The target is a HEAT repeat domain-containing protein from bacteria, and the sequence used may be one domain of it. HEAT repeats are pairs of helices that stack side by side into an elongated scaffold.

Target sequence: MTIIDKLATSLHRKDEGPNQELAKEIANRDDRAAVKELVDNLHHSDKNIQSDCIKVLYEIGDLQPSLIAEYIQEFVAMLDHKNNRLVWGL

The site considered here lies mostly on the target's helices. It is largely greasy, with I54, L57, Y58, I68, I72, F75, V76 and M78 among its residues, and L79, L86 and L90 further along. Polar and charged residues sit among them, including S51, D62, N83 and R85. The binder is a 68-residue minibinder. Structures and outcomes alike were computed: the rankings come from predicted interface scores, and no affinity was measured.

Starting design: MTIDEFFTLFGDPDTAREKVIELMEEVREKLKDIDPDDDDDENAYKIYKIIEPWGTNLMEEIDAKEGE

Predicted complex (target, then binder):
């Protein structure tokens, strides 16, 4: 079972409950592998999965910012691929 | 990027603070051109929501180190 299988979309839910519970579990366990899996799926072809990954990462960042800090460059890159790679060190 | 890595890149708290402010302003400017009815733009708003708490926490930690 992957982290993707626990997302609201994968559970056929329309509410944020599953995403919020998943974020709490990941933050409480300091589960860095789960965070990487969510980040790896930020370009998922299914927009609902992509959106849920973003929502879970948002909740994790609110609970334990240190878990997502190393991926901040990936988040910035998603906003605009045309920007120069600055002091972020990509 | 961790806060320690961020300080290593920019050297001092004043420079680090300026860079965070510049990044957050650049992100906000990108959002002003975004069409809220576009699915890709919805994801941009959510990505901003991830970056905003990180930027806020970084500003707070920079201020705390400077206040010591």
């Amino acid at each position: 079972m992957t982290i993707i299988d626990k997302l609201a979309t994968s559970l056929h839910r329309k509410d944020e409950g599953p995403n919020q519970e998943l974020a709490k579990e990941i933050a409480n366990r300091d589960d860095r592998a789960a965070v990487k899996e969510l980040v790896d799926n930020l370009h998922h072809s299914d927009k609902n999965i992509q959106s849920d990954c973003i929502k879970v990462l948002y909740e994790i960042g609110d609970l334990q910012p240190s878990l997502i800090a190393e991926y901040i460059q990936e988040f910035v890159a998603m906003l605009d691929h045309k920007n120069n790679r600055l002091v972020w060190g990509l | 990027m961790t806060i320690d890595e961020f300080f290593t890149l920019f050297g001092d708290p004043d420079t680090a603070r300026e860079k965070v402010i510049e990044l957050m302003e650049e992100v906000r400017e990108k959002l002003k051109d975004i069409d809220p009815d576009d699915d890709d733009d919805e994801n941009a708003y959510k990505i901003y929501k991830i970056i905003e708490p990180w930027g806020t926490n970084l500003m707070e930690e920079i201020d705390a180190k400077e206040g010591e």

The first variant carried three swaps: L9F in the binder's helix 1, and I47Q and I50L in its helix 3. It ranked lower than the starting design, which stayed the best design so far. Neither version gave a trustworthy predicted pose, so no contact could be compared. Q47 did place a polar side chain where a greasy one had been, a possible handicap if that position faces the target's oily surface.

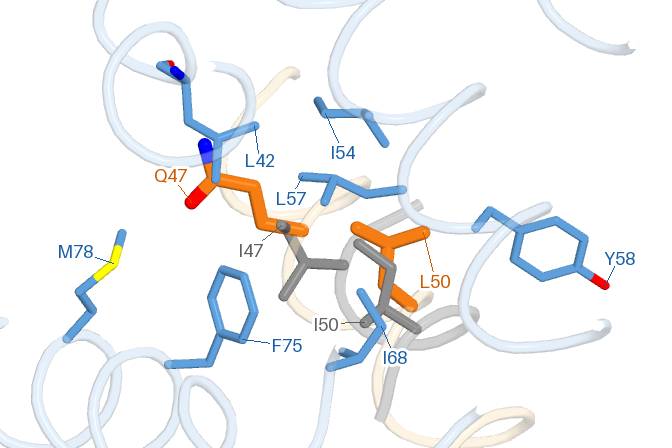
Close-up of I47Q and I50L, with the old side chains gray, the new ones orange and the target's residues, including I54, L57, Y58 and F75, blue. Dashes in these pictures mark polar contacts in a single prediction; the description keeps to bonds found in a majority of the models.

The next variant, again built on the starting design, combined K19Q in helix 2 with I50Y and W54I in helix 3. This one also ranked lower, and the start was kept. The pose remained unreliable before and after, so the contacts could not explain the result or separate the three swaps.

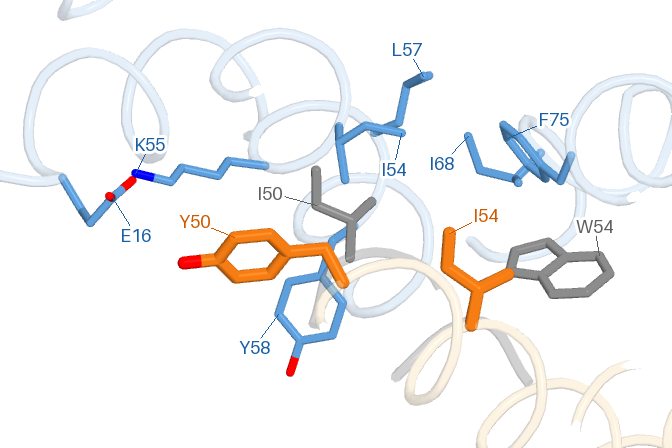
Close-up of I50Y and W54I, with the old binder laid onto the new pose, near target residues I54, L57, Y58 and F75.

L23V in helix 2 was then joined by A44N and N57Y in helix 3. The variant ranked higher and became the best design so far, now with a pose that could be read. V23 lay against the target's L86, N44 against L79, and Y57 against P65, S66 and A69. Tyrosine offers a broad aromatic face that asparagine lacks, which probably suited P65 and A69, but the three swaps arrived together and the credit could not be divided.

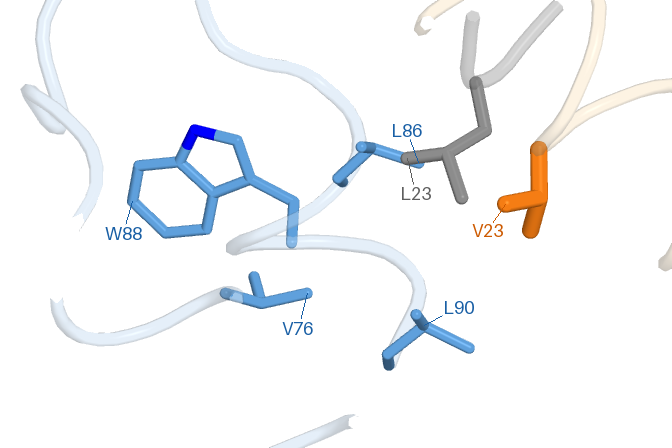
Close-up of L23V, with target residues V76, L86, W88 and L90.

On that design, M1H at the N-terminus, K19F in helix 2 and N43D in helix 3 were tried together. The variant ranked lower and was dropped, its pose no longer dependable. Before the swaps, M1 had shared a backbone-to-backbone hydrogen bond with the target's E70 and touched Q73, the side chain of K19 had hydrogen-bonded to the backbone of G89, and N43 had rested on I54. Phenylalanine cannot make lysine's hydrogen bond, which may have been part of the cost.

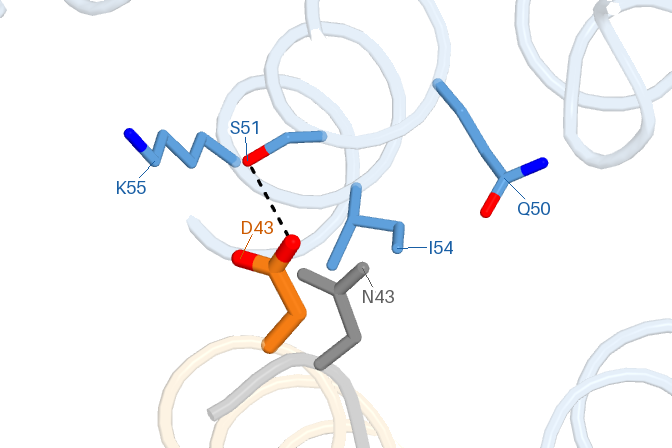
Close-up of N43D, with target residues Q50, S51, I54 and K55.

P53I, in helix 3, was tested alone. It ranked far higher and was carried forward. P53 had touched only G61 of the target, whereas I53 reached Y58, G61 and D62. Isoleucine's longer greasy side chain probably made better use of Y58. Elsewhere, M1 met L90, N43 met S51 and I51 met V76, while E26 lost a hydrogen bond to the backbone of R85 and N44 drew away from L79. Since nothing else was changed, the gain belonged to this swap.

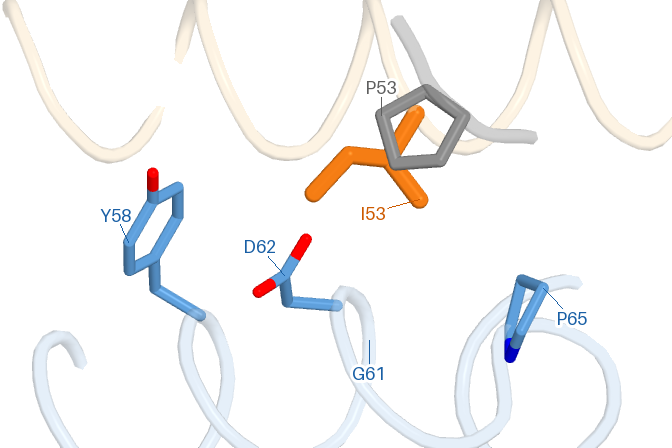
Close-up of P53I, with target residues Y58, G61, D62 and P65.

Another single swap followed, V27I in helix 2. It ranked about level with the best design so far, which was left unchanged. V27 had made only a faint contact with the target's L86, and I27 made a fuller one. Both side chains are greasy and differ by a single carbon, so a similar standing was unsurprising.

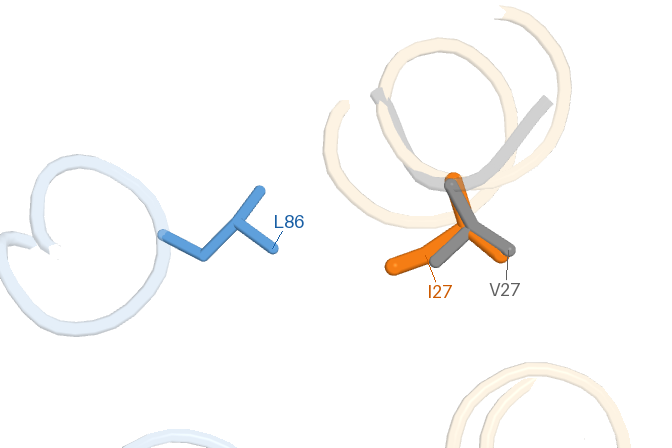
Close-up of V27I, with target residue L86.

Three helix 3 swaps came next: K46Y, I50H and W54Y. The variant ranked far lower and was set aside. Y46 kept lysine's neighbors, I54, K55 and Y58. H50 stayed near L57 and F75 but exchanged Y58 for I68, and Y54 held A69 and I72 while adding W88. New contacts also formed, among them a hydrogen bond from N43 to Q50. The likeliest weak point was polar histidine among greasy target residues, though the trial did not isolate it.

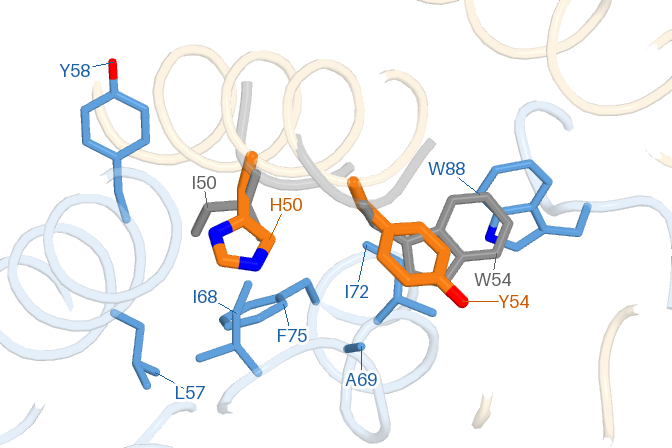
Close-up of I50H and W54Y, with target residues including L57, I68, A69, I72, F75 and W88.

N43M, at the start of helix 3, was made alone. Its ranking was about the same, so N43 stayed. The asparagine had hydrogen-bonded to the target's S51 and lain against S51 and I54. Methionine gave up the hydrogen bond but touched Q50, S51 and I54. A polar contact seemed to have been traded for a greasy one of similar predicted worth.

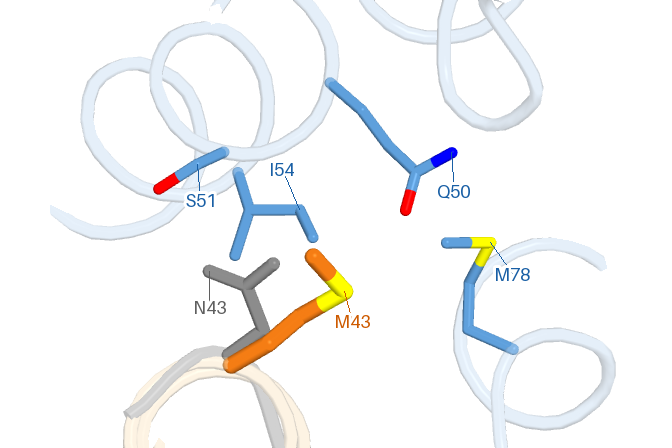
Close-up of N43M, with target residues Q50, S51, I54 and M78.

The next variant paired E22R in helix 2 and P36L in the loop with K46L in helix 3. It ranked higher and became the best design so far. Positions 22 and 36 had no lasting contact with the target before or after. L46 kept the same neighbors as K46: I54, K55 and Y58. Leucine probably suited I54 better than a charged lysine did, and it removed a like charge from beside K55. M1 also moved from L90 to I72, V27 settled on L86 and N44 returned to L79. Which swap did the work remained open.

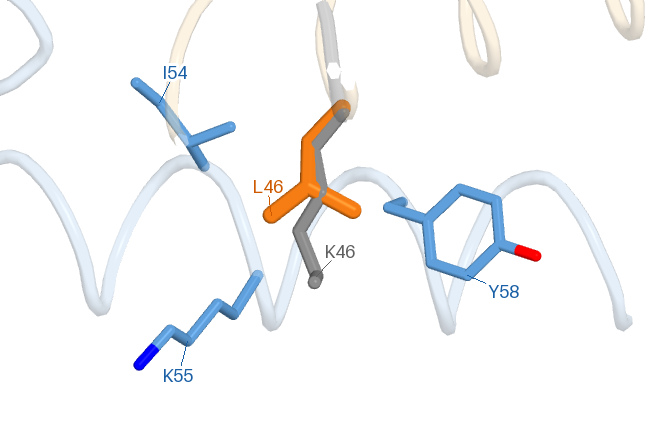
Close-up of K46L, with target residues I54, K55 and Y58.

From there, K19M and V27A in helix 2 were combined with E66K near the binder's C-terminus. The variant ranked lower. K19 lost its hydrogen bond to the backbone of G89, leaving M19 only grazing that residue, and A27 had little left to offer L86. Position 66 stayed clear of the target throughout. M1 left I72, Y48 lost a hydrogen bond to N83, and I50 lost L57. Alanine is probably too short to cover L86 well, though K19M may have cost as much.

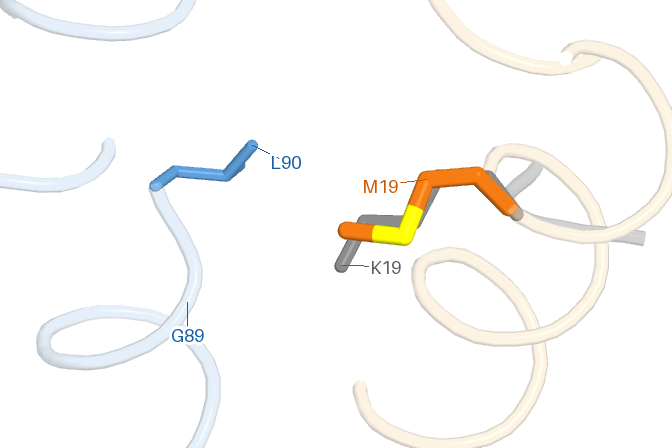
Close-up of K19M, with target residues G89 and L90.

E26L in helix 2 was tried with D40K and I47L in helix 3. This set ranked lower too. L26 kept L86 but lost R85, whose positive charge E26 could complement and leucine could not. L47 held the same neighbors as I47, namely I54, F75, M78 and L79, and position 40 touched nothing steadily. K30 gained a hydrogen bond to N83, but M1 lost I72, V27 lost L86 and N44 lost L79.

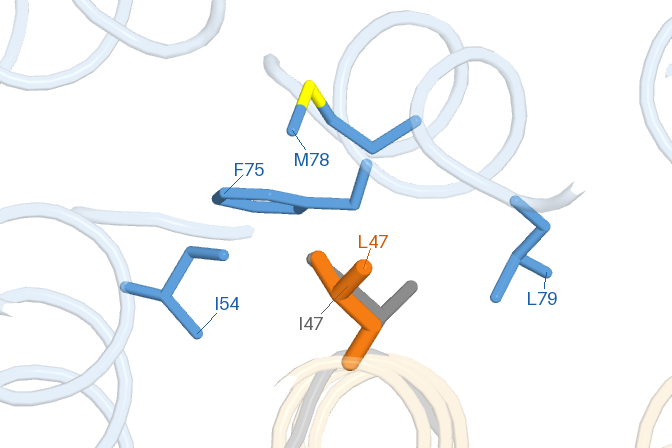
Close-up of I47L, with target residues I54, F75, M78 and L79.

I47L then returned in different company, with F6A in helix 1 and R28Q in helix 2. The variant ranked lower again. Positions 6 and 28 had no steady hold on the target in either version, and L47 once more kept all the neighbors of I47. M1 exchanged its contact with I72 for a backbone-to-backbone hydrogen bond with A69, and T2 reached E70. These contacts did not explain the drop.

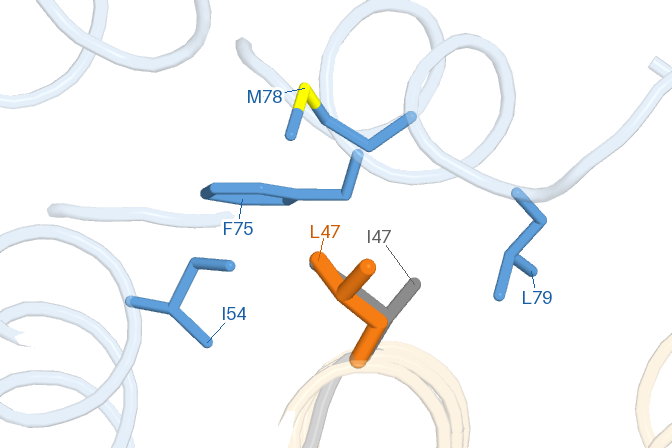
Close-up of I47L, made here alongside F6A and R28Q, with target residues I54, F75, M78 and L79.

Three helix 2 positions were changed at once: K19M, E26L and V27A. The result ranked lower. M19 merely brushed V87, without the hydrogen bond to the backbone of G89. L26 left R85 and L86 for N83, and A27 had no steady partner. M1 and F10 found W88, and K30 formed a salt bridge with D80, but V23 lost L90 and Y48 lost its hydrogen bond to N83. Removing both charged side chains probably cost helix 2 its polar anchoring, though the shares could not be separated.

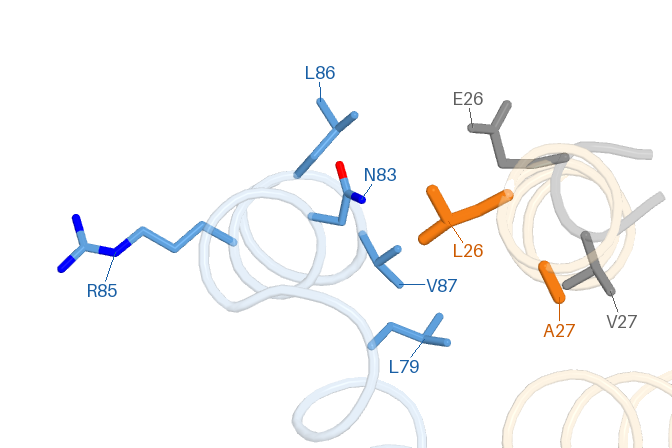
Close-up of E26L and V27A, with target residues L79, N83, R85, L86 and V87.

Helix 3 was changed in the next variant, with Y48H, K49F and Y57S. It ranked far lower, and the reliable pose was lost. In the best design so far, Y48 had lain against L79 and N83 and hydrogen-bonded to N83, K49 had touched Y58, and Y57 had covered P65, S66 and A69. Serine is much too small to replace tyrosine's aromatic surface, a probable contributor, but not one this trial could isolate.

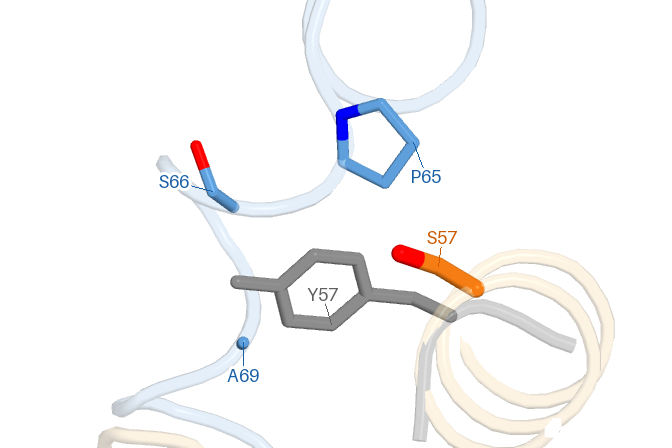
Close-up of Y57S, with target residues P65, S66 and A69.

K49F appeared again, now with I47Y and W54Y, all in helix 3. This variant also ranked far lower and had no dependable pose. I47 had been surrounded by I54, F75, M78 and L79, K49 had touched Y58, and W54 had lain against A69, I72 and L90. Tyrosine is bulkier and more polar than isoleucine, so it may have fitted poorly at 47. The other two swaps could have mattered just as much.

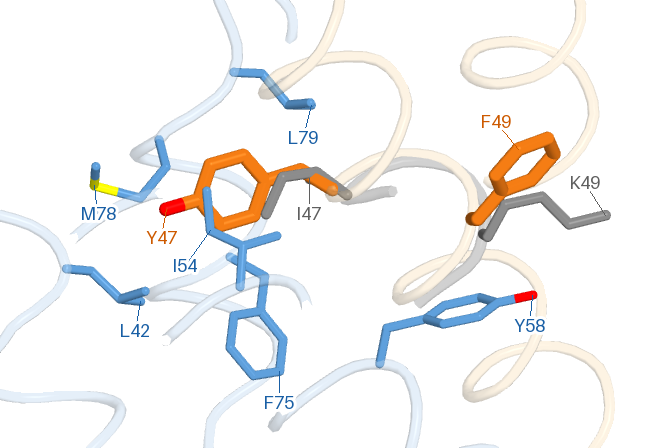
Close-up of I47Y and K49F, with target residues including I54, Y58, F75, M78 and L79.

F7L in helix 1, V23M in helix 2 and I53T in helix 3 were next. The variant ranked lower. Position 7 was not in steady contact, and M23 stayed on L90 just as V23 had. T53 kept only G61, where I53 had also met Y58, D62 and P65. Threonine is smaller and more polar, which probably weakened this greasy contact. W54 gained a hydrogen bond to the backbone of A69, but K19 lost G89 altogether.

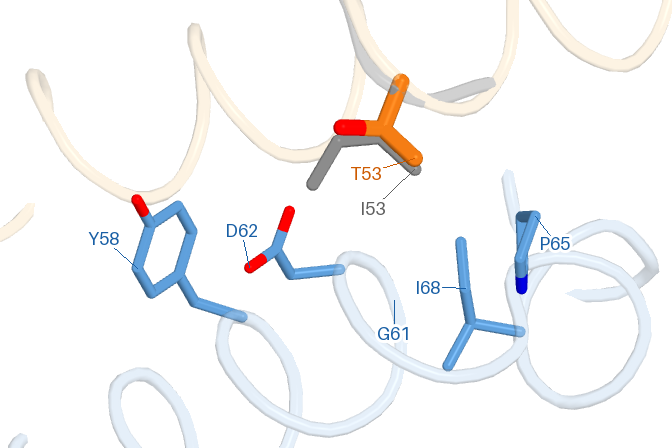
Close-up of I53T, with target residues Y58, G61, D62, P65 and I68.

N44F, in helix 3, was tested by itself. It ranked lower, even though F44 kept L79 and added N84. E26 also gained V87. Against that, K19 lost both its contact with G89 and its hydrogen bond to that residue's backbone, and Y48 lost its hydrogen bond to N83. The larger aromatic ring may have disturbed these polar contacts elsewhere.

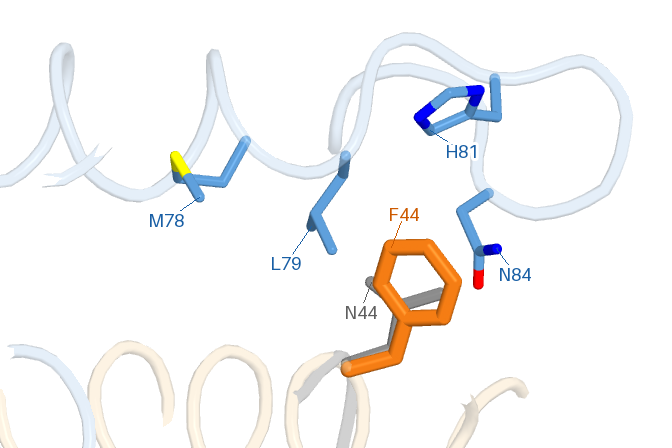
Close-up of N44F, with target residues M78, L79, H81 and N84.

E26F in helix 2 was combined with I53V and Y57F in helix 3. This variant ranked lower. F26 lost R85 while touching N83, L86 and V87. V53 made only marginal contact with G61 and P65, and F57 kept all three of tyrosine's neighbors. K19 shifted its hydrogen bond from the backbone of G89 to that of W88, and V23 lost L90. Valine is shorter than isoleucine, which may explain the thinner contact at 53.

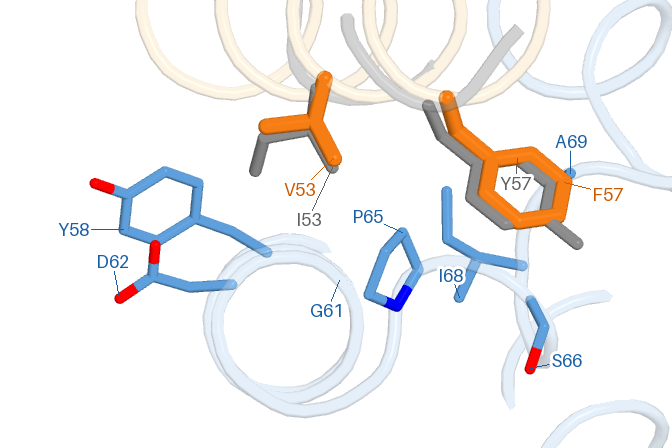
Close-up of Y57F and I53V, with target residues including Y58, G61, D62, P65, S66 and A69.

V27M and K30Y in helix 2 were tried with N43T in helix 3. The variant ranked lower, leaving the best design so far in place. M27 moved from L86 to L79. Y30 touched L79 and L86 but lost lysine's hydrogen bond to the backbone of K82 and its contact with N83. T43 lost the hydrogen bond to S51 and stayed only loosely near S51 and I54. Threonine is shorter than asparagine, a plausible reason for that weaker hold.

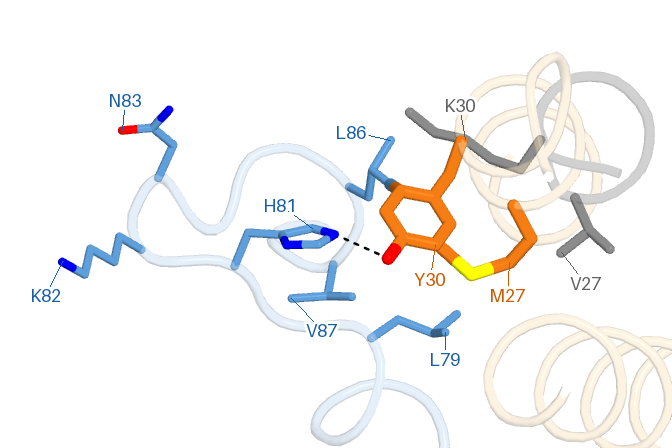
Close-up of K30Y and V27M, with target residues L79, K82, N83, L86 and V87.

The overall best was therefore the variant that added E22R, P36L and K46L to the earlier L23V, A44N, N57Y and P53I. It ranked far higher than the starting design, with a confident predicted interface.

Final design: MTIDEFFTLFGDPDTAREKVIRVMEEVREKLKDIDLDDDDDENNYLIYKIIEIWGTYLMEEIDAKEGE

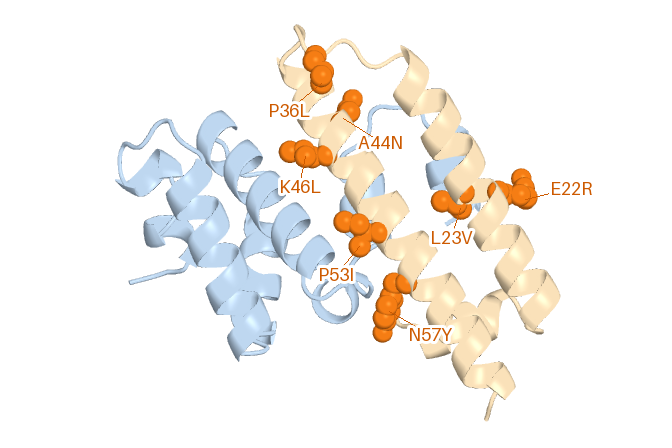
The whole final complex, with the target pale blue, the binder pale orange and the side chains that differ from the start shown as orange spheres.

Taken together, the predictions favored a binder whose helix 3 lays a greasy face on this target. I53 had the clearest support: it ranked far above proline when tested alone, and threonine and valine appeared only in lower-ranked sets. I47 sat among I54, F75, M78 and L79, and I50 among L57, Y58 and F75; every replacement tried at either position belonged to a variant that ranked lower. W54 and Y57 supplied broad aromatic surface toward A69, and sets that changed W54 or cut Y57 to serine did poorly. L46 beside I54 and Y58 came in with a gain, but never alone.

Around that core, the predictions favored selected polar side chains. K19 reached the backbone of G89, E26 lay beside R85, K30 reached the backbone of K82, and Y48 hydrogen-bonded to N83. Swaps at these positions fell in lower-ranked sets, always with other changes, so each one's own worth remains uncertain. N44 was better supported, since phenylalanine ranked lower there by itself. Some positions were tolerant: 27 accepted valine or isoleucine, and 43 accepted asparagine or methionine. What the predictions advise against is polar or undersized side chains in the greasy core, a bulky ring at 44, and giving up the polar contacts of helix 2 for more greasy surface.